The target is a DUF2493 domain-containing protein from a marine sediment metagenome.

Target sequence: MKVIVCGDRHWIGWAAIKRELERLPSDTVIIHGAAKGADTIAGVLGVRMGLEVRVYPAEWEQFGRAAGAIRNKWMLDARPNLVLAFHNDIRRSRGTANMIGIARKKGVEVKLFED

Starting minibinder sequence: GLVTVTASAEEAEELLQALAIGQTIVDDFPEEDQKILEEQAKKLQDFLLKIFSGGENSEETETITIELPESFKAAENMTAEELKELFEKIKKEN

Computed backbone of the complex, before any changes:
């Protein structure tokens, strides 16, 4: 199972992320975009749980302001089964809102968590 | 100043919380301090990844040395909990 984790770059609630990751199958691959907050927490917790973690950093130098959206598309090209998004105010988010939007257009399940 | 943090797997949750809090305060600091903080956040993340790759049953302590701006007034040697508390204090002040 391949799961994207995204969310608020200021997310500190690691317990919420841990709880959701613990529900996943033991052969789960965690995918994240190397952002601060939710991405960082998910990557560390994924390793702690013995899961494979795949990291897709944005190429800011090459693509400038578009780098985040391009990176999100690259993560979606890996054919994830699920997106977990951790954000308290999606209306103020650009990267997380983009990830949710493109995942839904491709028929990928999205779960949004607020803390 | 240079700060040495010693942590075991049992203390790693406190250090993960310190990392998460530290990432929230980076944008509040001058640009020169932001570069330092981002580099140290990466070092802390890599350190946590190393600890957790060693397994939960490891009782070994490991150390990491990070550089924090002088304005943080950090001690030269800190536990994971002390580092978390320092970052919480700085977050409240900014």
């Amino acid at each position: 199972m391949k799961v994207i984790v995204c969310g608020d770059r200021h997310w500190i609630g690691w317990a919420a992320i841990k709880r959701e990751l613990e529900r996943l199958p033991s052969d789960t691959v965690i995918i994240h975009g190397a952002a601060k907050g939710a991405d960082t927490i998910a990557g560390v917790l994924g390793v702690r749980m013995g899961l494979e973690v795949r990291v897709y950093p944005a190429e800011w130098e090459q693509f400038g302001r578009a780098a985040g959206a391009i990176r999100n598309k690259w993560m979606l090209d890996a054919r994830p089964n699920l997106v977990l998004a951790f954000h308290n105010d999606i209306r103020r988010s650009r990267g997380t809102a983009n990830m949710i939007g493109i995942a839904r257009k491709k028929g990928v399940e999205v779960k949004l968590f607020e803390d | 100043g240079l700060v040495t943090v010693t942590a075991s797997a049992e203390e790693a949750e406190e250090l993960l919380q310190a990392l998460a809090i530290g990432q929230t305060i980076v944008d509040d600091f001058p640009e020169e301090d932001q570069k330092i903080l981002e580099e140290q956040a990466k070092k802390l993340q890599d350190f946590l990844l190393k600890i957790f790759s060693g397994g939960e049953n490891s009782e070994e302590t490991e150390t990491i040395t990070i550089e924090l701006p002088e304005s943080f007034k950090a001690a030269e040697n800190m536990t994971a909990e002390e580092l978390k508390e320092l970052f919480e204090k700085i977050k409240k002040e900014n």

Every structure and every effect on binding described here comes from computation, not from experiment.

## Step 1

Q: Is the binder likely to gain or lose affinity with Glu13 to Thr and Gln45 to His?

A: Likely to lose a great deal. In the starting binder, Glu13 on helix 1 lies against target Trp14 and forms a salt bridge with target Arg48, while Gln45 on helix 2 meets target Thr40. The variant cannot be placed reliably, so its contacts are unknown. Short, neutral threonine cannot supply that bridge, which may contribute to the loss.

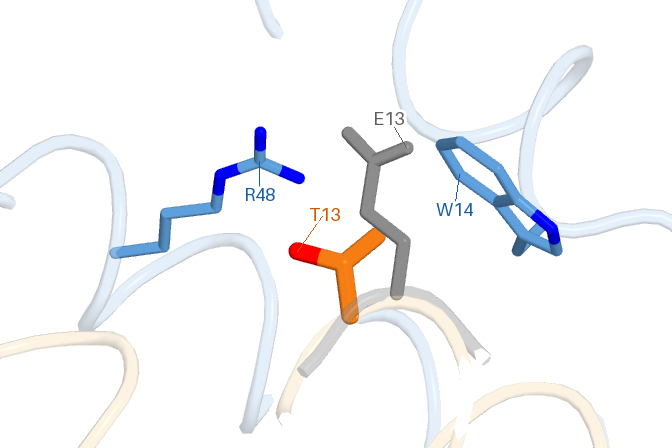
Glu13 to Thr, overlaid on the earlier pose near target Trp14 and Arg48, with the old side chain gray, the new one orange and target residues blue. Here and below, any dashes link polar atoms that lie close in one sampled model; a bond that most other predictions lack is treated as absent in the text.

## Step 2

Q: Judge Glu13 to Met with Gln17 to Met: does predicted binding drop?

A: Yes, steeply. Binder Gln17 rests on target Trp14 and hydrogen-bonds to both that residue and the backbone of target Ile12. No dependable complex emerges, plausibly because methionines can replace neither these polar links nor the charge of Glu13.

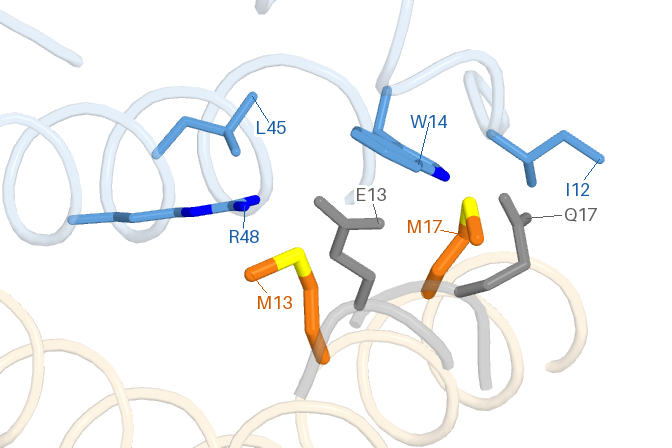
Glu13 to Met and Gln17 to Met, overlaid near target Ile12, Trp14, Leu45 and Arg48.

## Step 3

Q: In your opinion, do Glu38 to Ile and Lys91 to Ala push predicted affinity up or down?

A: Far down. Binder Glu38 pairs with the positive charge of target Lys36, whereas Lys91 on helix 3 only grazes target Ile12. The new arrangement is uncertain, but removing the salt bridge seems the likelier cost.

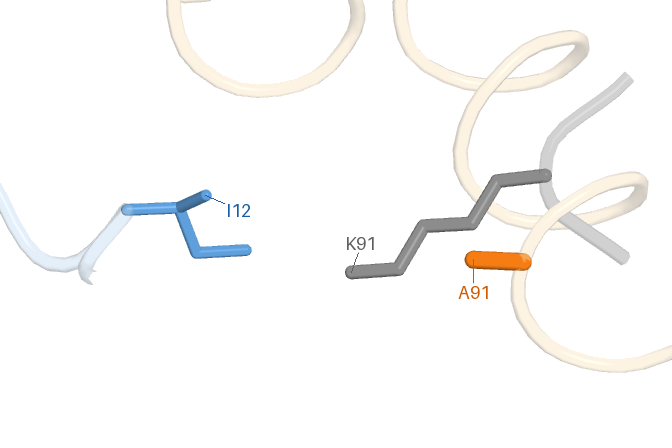
Lys91 to Ala, overlaid near target Ile12.

## Step 4

Q: Is affinity likely to rise or fall with Glu13 to Ile, Ala20 to Phe and Leu49 to Phe?

A: Likely to fall sharply. Binder Ala20 tucks against target Ile12 and Ile41, and Leu49 against target Val44 and Val47. Rings may crowd these hydrophobic spots, and isoleucine removes the charge at 13, though no trustworthy structure separates the effects.

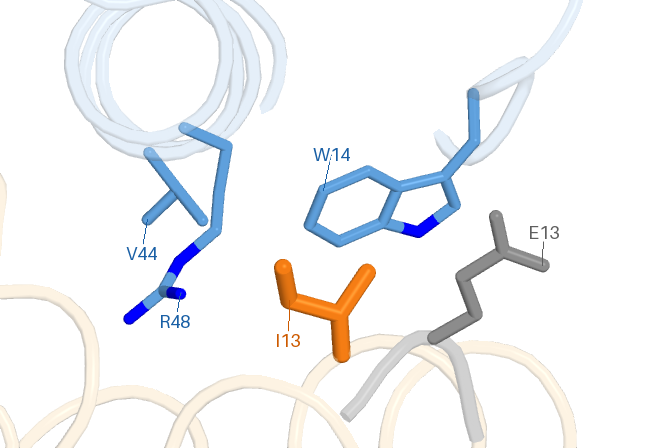
Glu13 to Ile, with target Trp14, Val44 and Arg48.

## Step 5

Q: Judge Thr24 to Ser with Leu49 to Val: does modelled binding drop?

A: No, it climbs greatly, and this variant replaces the starting design as the current lead. Binder Ser24 keeps threonine's contact with target His10. Val49 still touches target Val47 but no longer reaches Val44. Elsewhere, binder Ile21 gains contact with target Ile12, and binder Phe52 leaves target Val47. The smaller side chains may let the helices settle more comfortably, but neither substitution can be credited alone.

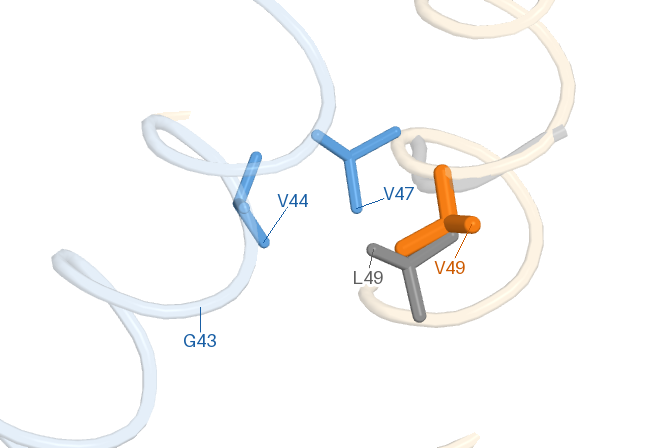
Leu49 to Val, with target Gly43, Val44 and Val47.

## Step 6

Q: Which way do Leu19 to Ile, Val26 to Leu and Phe52 to Trp push expected affinity?

A: Down. Binder Ile19 only brushes target Thr40, where leucine sits snugly, and position 26 stays at the fringe of target Lys36. Trp52 keeps phenylalanine's contacts with target Val44 and Arg48 and adds a backbone hydrogen bond to that arginine. However, binder Glu13 and Glu38 both lose their salt bridges, which may outweigh the new bond.

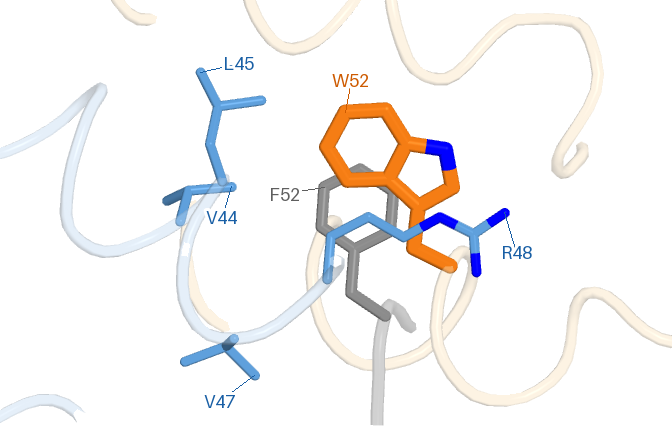
Phe52 to Trp, with target Val44, Leu45, Val47 and Arg48.

## Step 7

Q: Is the binder likely to gain or lose affinity with Leu16 to Tyr, Gln45 to Thr and Ser53 to Asp?

A: Likely to lose heavily. In the current lead, Leu16 nestles among target Trp14, Val44 and Leu45, Gln45 meets target Thr40, and Ser53 skims target Val47. The variant's placement is unresolved. A bulky, polar-tipped tyrosine and a charged aspartate may both suit this greasy surface poorly.

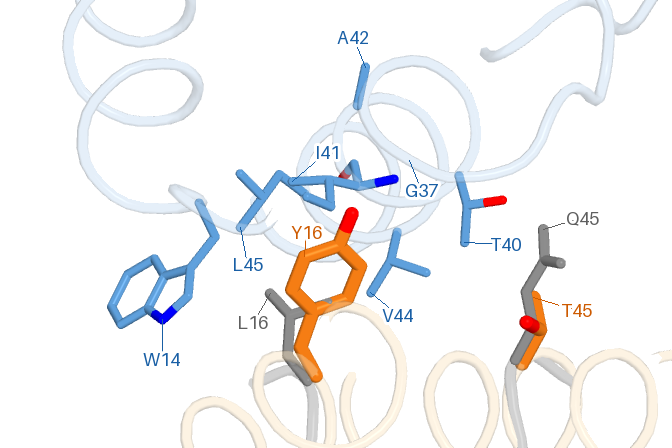
Leu16 to Tyr and Gln45 to Thr, overlaid near target Trp14, Thr40, Ile41, Val44 and Leu45.

## Step 8

Q: Judge Glu13 to Arg, Ile21 to Asp and Gln23 to Glu: does computed binding drop?

A: Yes, severely. Binder Gln23 lies along target Lys36 and Thr40, hydrogen-bonding to Thr40 and the backbone of target Gly37. Without a credible new structure, chemistry suggests several causes: glutamate lacks glutamine's hydrogen-bond donor, Arg13 could repel target Arg48, and Asp21 would put a charge against hydrophobic target Ile12.

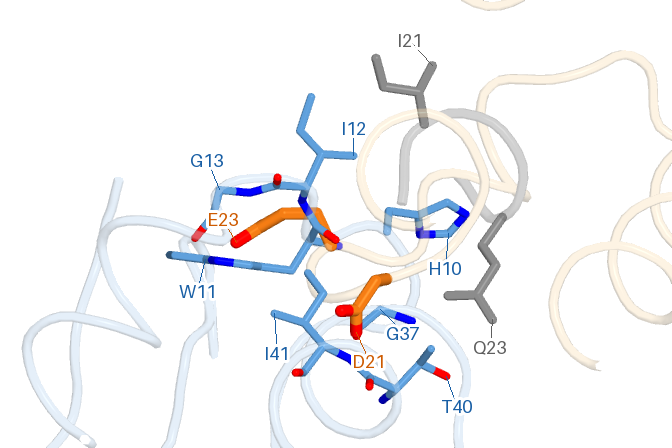
Gln23 to Glu and Ile21 to Asp, overlaid near target His10, Ile12, Gly37 and Thr40.

## Step 9

Q: Would you say Gln17 to Leu, Gln23 to Glu and Phe52 to Tyr move predicted affinity up or down?

A: Down, by a wide margin. Leucine cannot make the hydrogen bonds of Gln17 to target Ile12 and Trp14, position 23 again loses its amide, and tyrosine adds a hydroxyl to the ring beside target Val44 and Arg48. Disrupted hydrogen bonding is a reasonable guess, but the new contacts are undetermined.

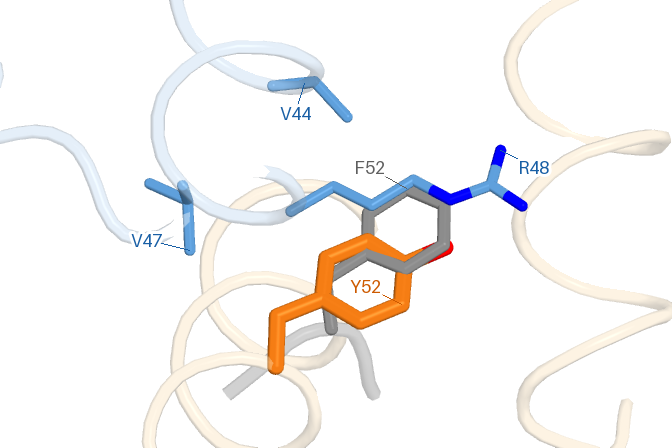
Phe52 to Tyr, overlaid near target Val44, Val47 and Arg48.

## Step 10

Q: Is a gain or a loss of affinity likelier with Glu13 to Leu, Ala20 to Ser and Phe52 to Tyr?

A: A large loss is predicted. Leucine cannot form the salt bridge to target Arg48, and serine brings polarity to the spot between target Ile12 and Ile41. The variant finds no convincing fit, and the part Tyr52 plays remains unclear.

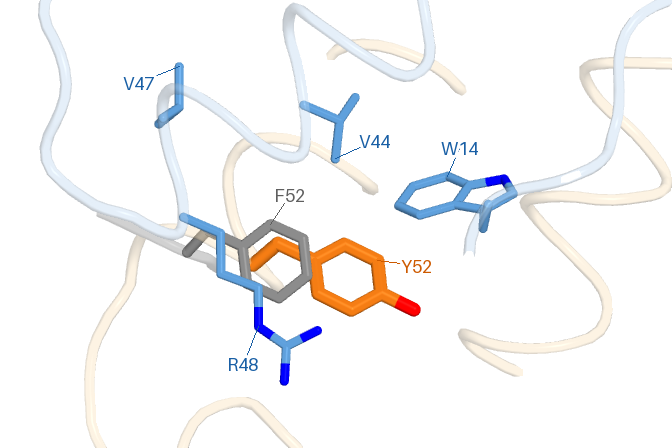
Phe52 to Tyr, with target Trp14, Val44, Val47 and Arg48.

## Step 11

Q: Judge Glu38 to Asp with Gln45 to Glu: does modelled binding drop?

A: Yes, it drops sharply. Binder Asp38 keeps the salt bridge to target Lys36 and also presses against it, while Glu45 still meets target Thr40, so the local contacts do not explain the result. Farther away, binder Leu16 loses target Val44 and Leu45, and Gln17 loses its bond to the target Ile12 backbone. Helix 1 may sit less well.

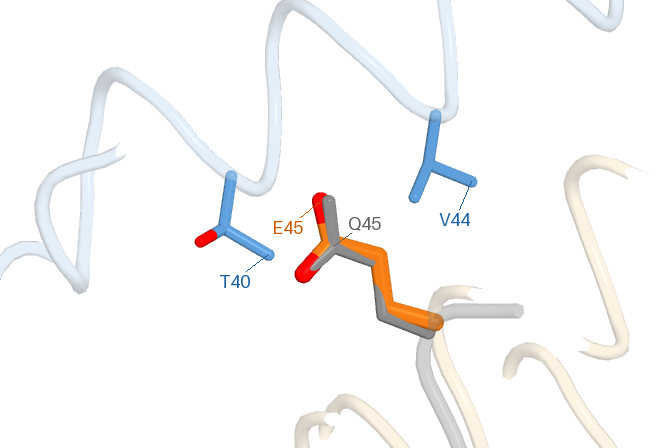
Gln45 to Glu, with target Thr40 and Val44.

## Step 12

Q: Do Glu13 to Asp, Ala20 to Leu and Val49 to Phe send expected affinity up or down?

A: A long way down. Aspartate keeps the charge but may be too short to reach target Arg48. Leu20 adds bulk facing target Ile12 and Ile41, as Phe49 does facing target Val47. Crowding would also fit step 4, though neither variant yields a reliable complex.

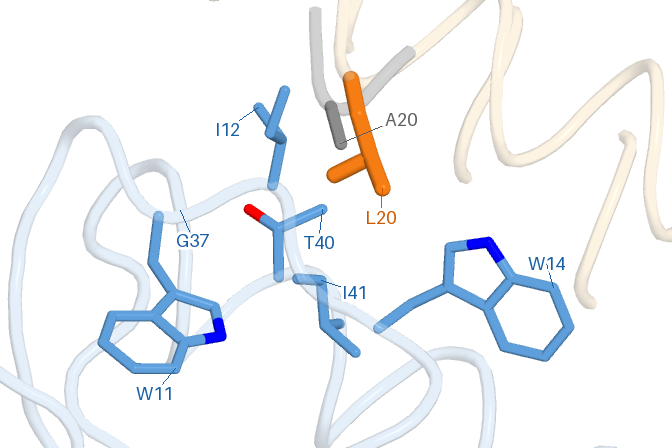
Ala20 to Leu, with target Trp11, Ile12, Trp14, Gly37, Thr40 and Ile41.

## Step 13

Q: Is the binder likely to gain or lose affinity with Gln17 to Ser, Gln45 to Glu and Glu56 to Ser?

A: Likely to gain, and all three substitutions join the current lead. Binder Ser17 keeps the hydrogen bond to target Trp14 but gives up glutamine's packing there and its bond to target Ile12. Glu45 stays against target Thr40, and loop position 56 has no lasting target contact before or after. These contacts leave the gain unexplained. Glu45 also appears in step 11, so the accompanying substitutions evidently matter.

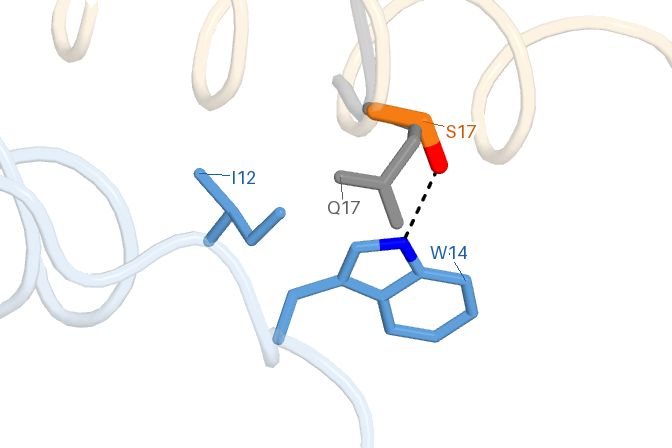
Gln17 to Ser, with target Ile12 and Trp14.

## Step 14

Q: Judge Leu16 to Ile, Ile21 to Ala and Phe52 to Leu: does predicted binding drop?

A: Yes, greatly. The substitutions reshape the side chain facing target Trp14, Val44 and Leu45, shorten the one on target Ile12, and remove the ring against target Val44 and Arg48. The resulting contacts are uncertain, but since all three stay hydrophobic, shape and size appear to matter too.

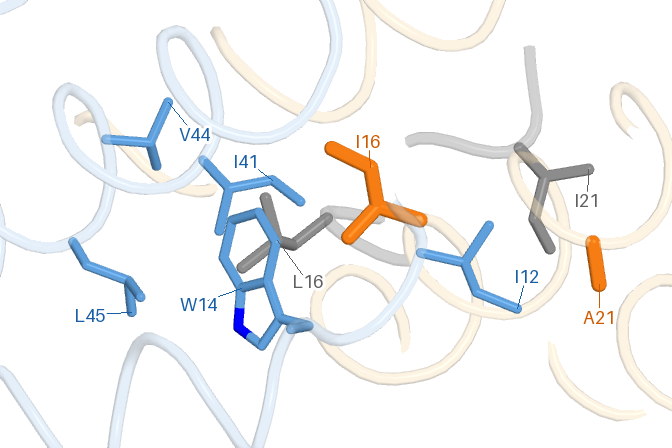
Leu16 to Ile and Ile21 to Ala, with target Ile12, Trp14, Ile41, Val44 and Leu45.

## Step 15

Q: In your view, do Ser17 to Met, Ser24 to Val and Leu48 to Ile push computed affinity up or down?

A: Steeply down. In the current lead, Ser17 bonds to target Trp14, Ser24 touches target His10, and Leu48 covers target Val44. The variant has no well-defined placement. As in steps 2 and 9, position 17 turns nonpolar, making its lost hydrogen bond one suspect.

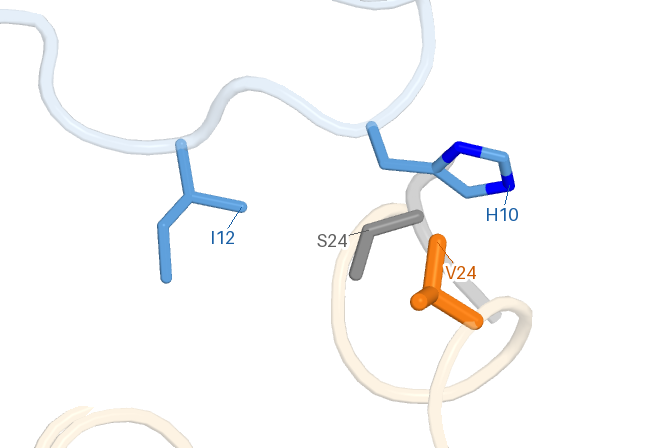
Ser24 to Val, overlaid near target His10 and Ile12.

## Step 16

Q: Is affinity likely to rise or fall with Glu38 to Arg, Glu45 to Lys and Phe52 to Leu?

A: Likely to fall a great deal. Arginine would turn the attraction to target Lys36 into repulsion, lysine reverses the charge beside target Thr40, and leucine again removes the ring at target Val44 and Arg48. Any of these could contribute, and no dependable structure decides among them.

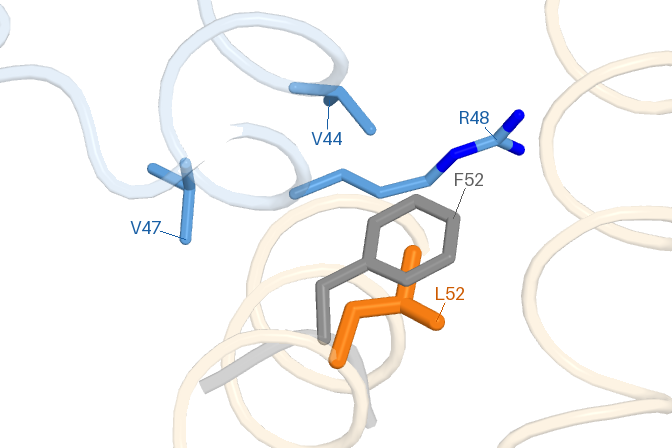
Phe52 to Leu, overlaid near target Val44, Val47 and Arg48.

## Step 17

Q: Judge the binder substitutions Glu38 to Asp, Ala41 to Leu and Ile64 to Thr: does modelled binding drop?

A: No, it climbs, and this variant becomes the current lead. Asp38 preserves the salt bridge to target Lys36. Binder positions 41, on helix 2, and 64, on strand 2, make no persistent target contact in either form. The contacts offer no clear cause, and an indirect effect through the binder's own fold is possible.

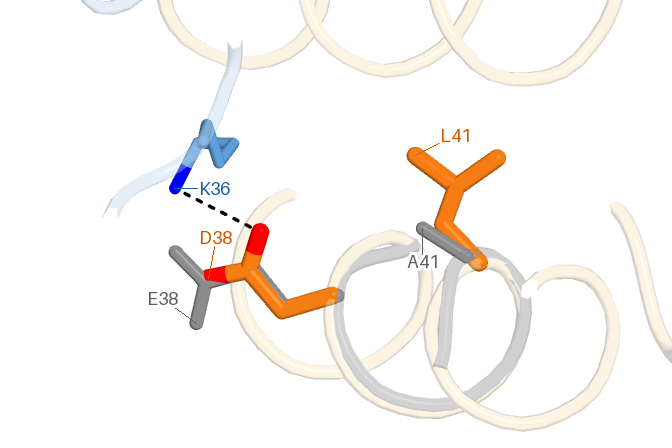
Glu38 to Asp and Ala41 to Leu, with target Lys36.

## What the predictions favor

The best design overall comes from step 17 and is predicted to bind far better than the start. It carries Thr24 to Ser, Leu49 to Val, Gln17 to Ser, Gln45 to Glu, Glu56 to Ser, Glu38 to Asp, Ala41 to Leu and Ile64 to Thr.

Final sequence: GLVTVTASAEEAEELLSALAIGQSIVDDFPEEDQKILDEQLKKLEDFLVKIFSGGSNSEETETTTIELPESFKAAENMTAEELKELFEKIKKEN

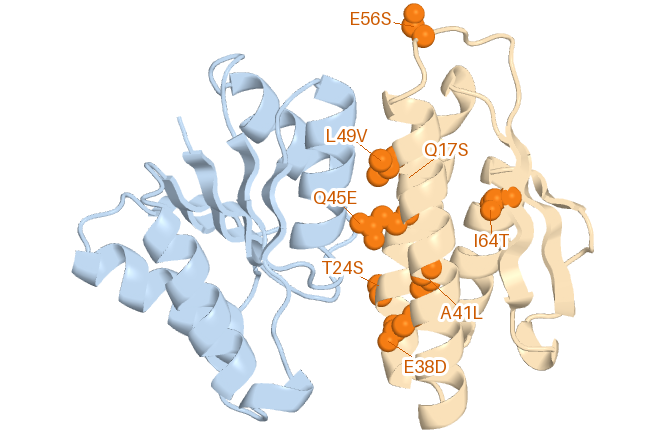
The final complex, with the target pale blue, the binder pale orange and side chains that differ from the start as orange spheres.

Because substitutions always come in groups, preferences at single positions are inferences. The predictions favor a closely fitted hydrophobic center: binder Leu16 against target Trp14, Val44 and Leu45, a small Ala20 against target Ile12 and Ile41, and Ile21 on target Ile12. From helix 2, binder Leu48, a compact Val49 and the Phe52 ring cover target Val44, Val47 and Arg48.

Around that center, they favor acids facing the target's bases: Glu13 for target Arg48, and Asp or Glu at 38 for target Lys36. Binder Asp27, initially paired with that lysine, ends up bridging to target Arg9 and hydrogen-bonding to target His10. Neutral polar side chains complete the interface, with Gln23 at target Gly37 and Thr40, Ser or Gln at 17 for target Trp14, and a small Ser24 beside target His10.

The predictions disfavor combinations that replace binder Glu13 or Gln23, remove the acid at 38, make 17 nonpolar, put large side chains at 20 or 49, or reshape Leu16, Ile21 or Phe52.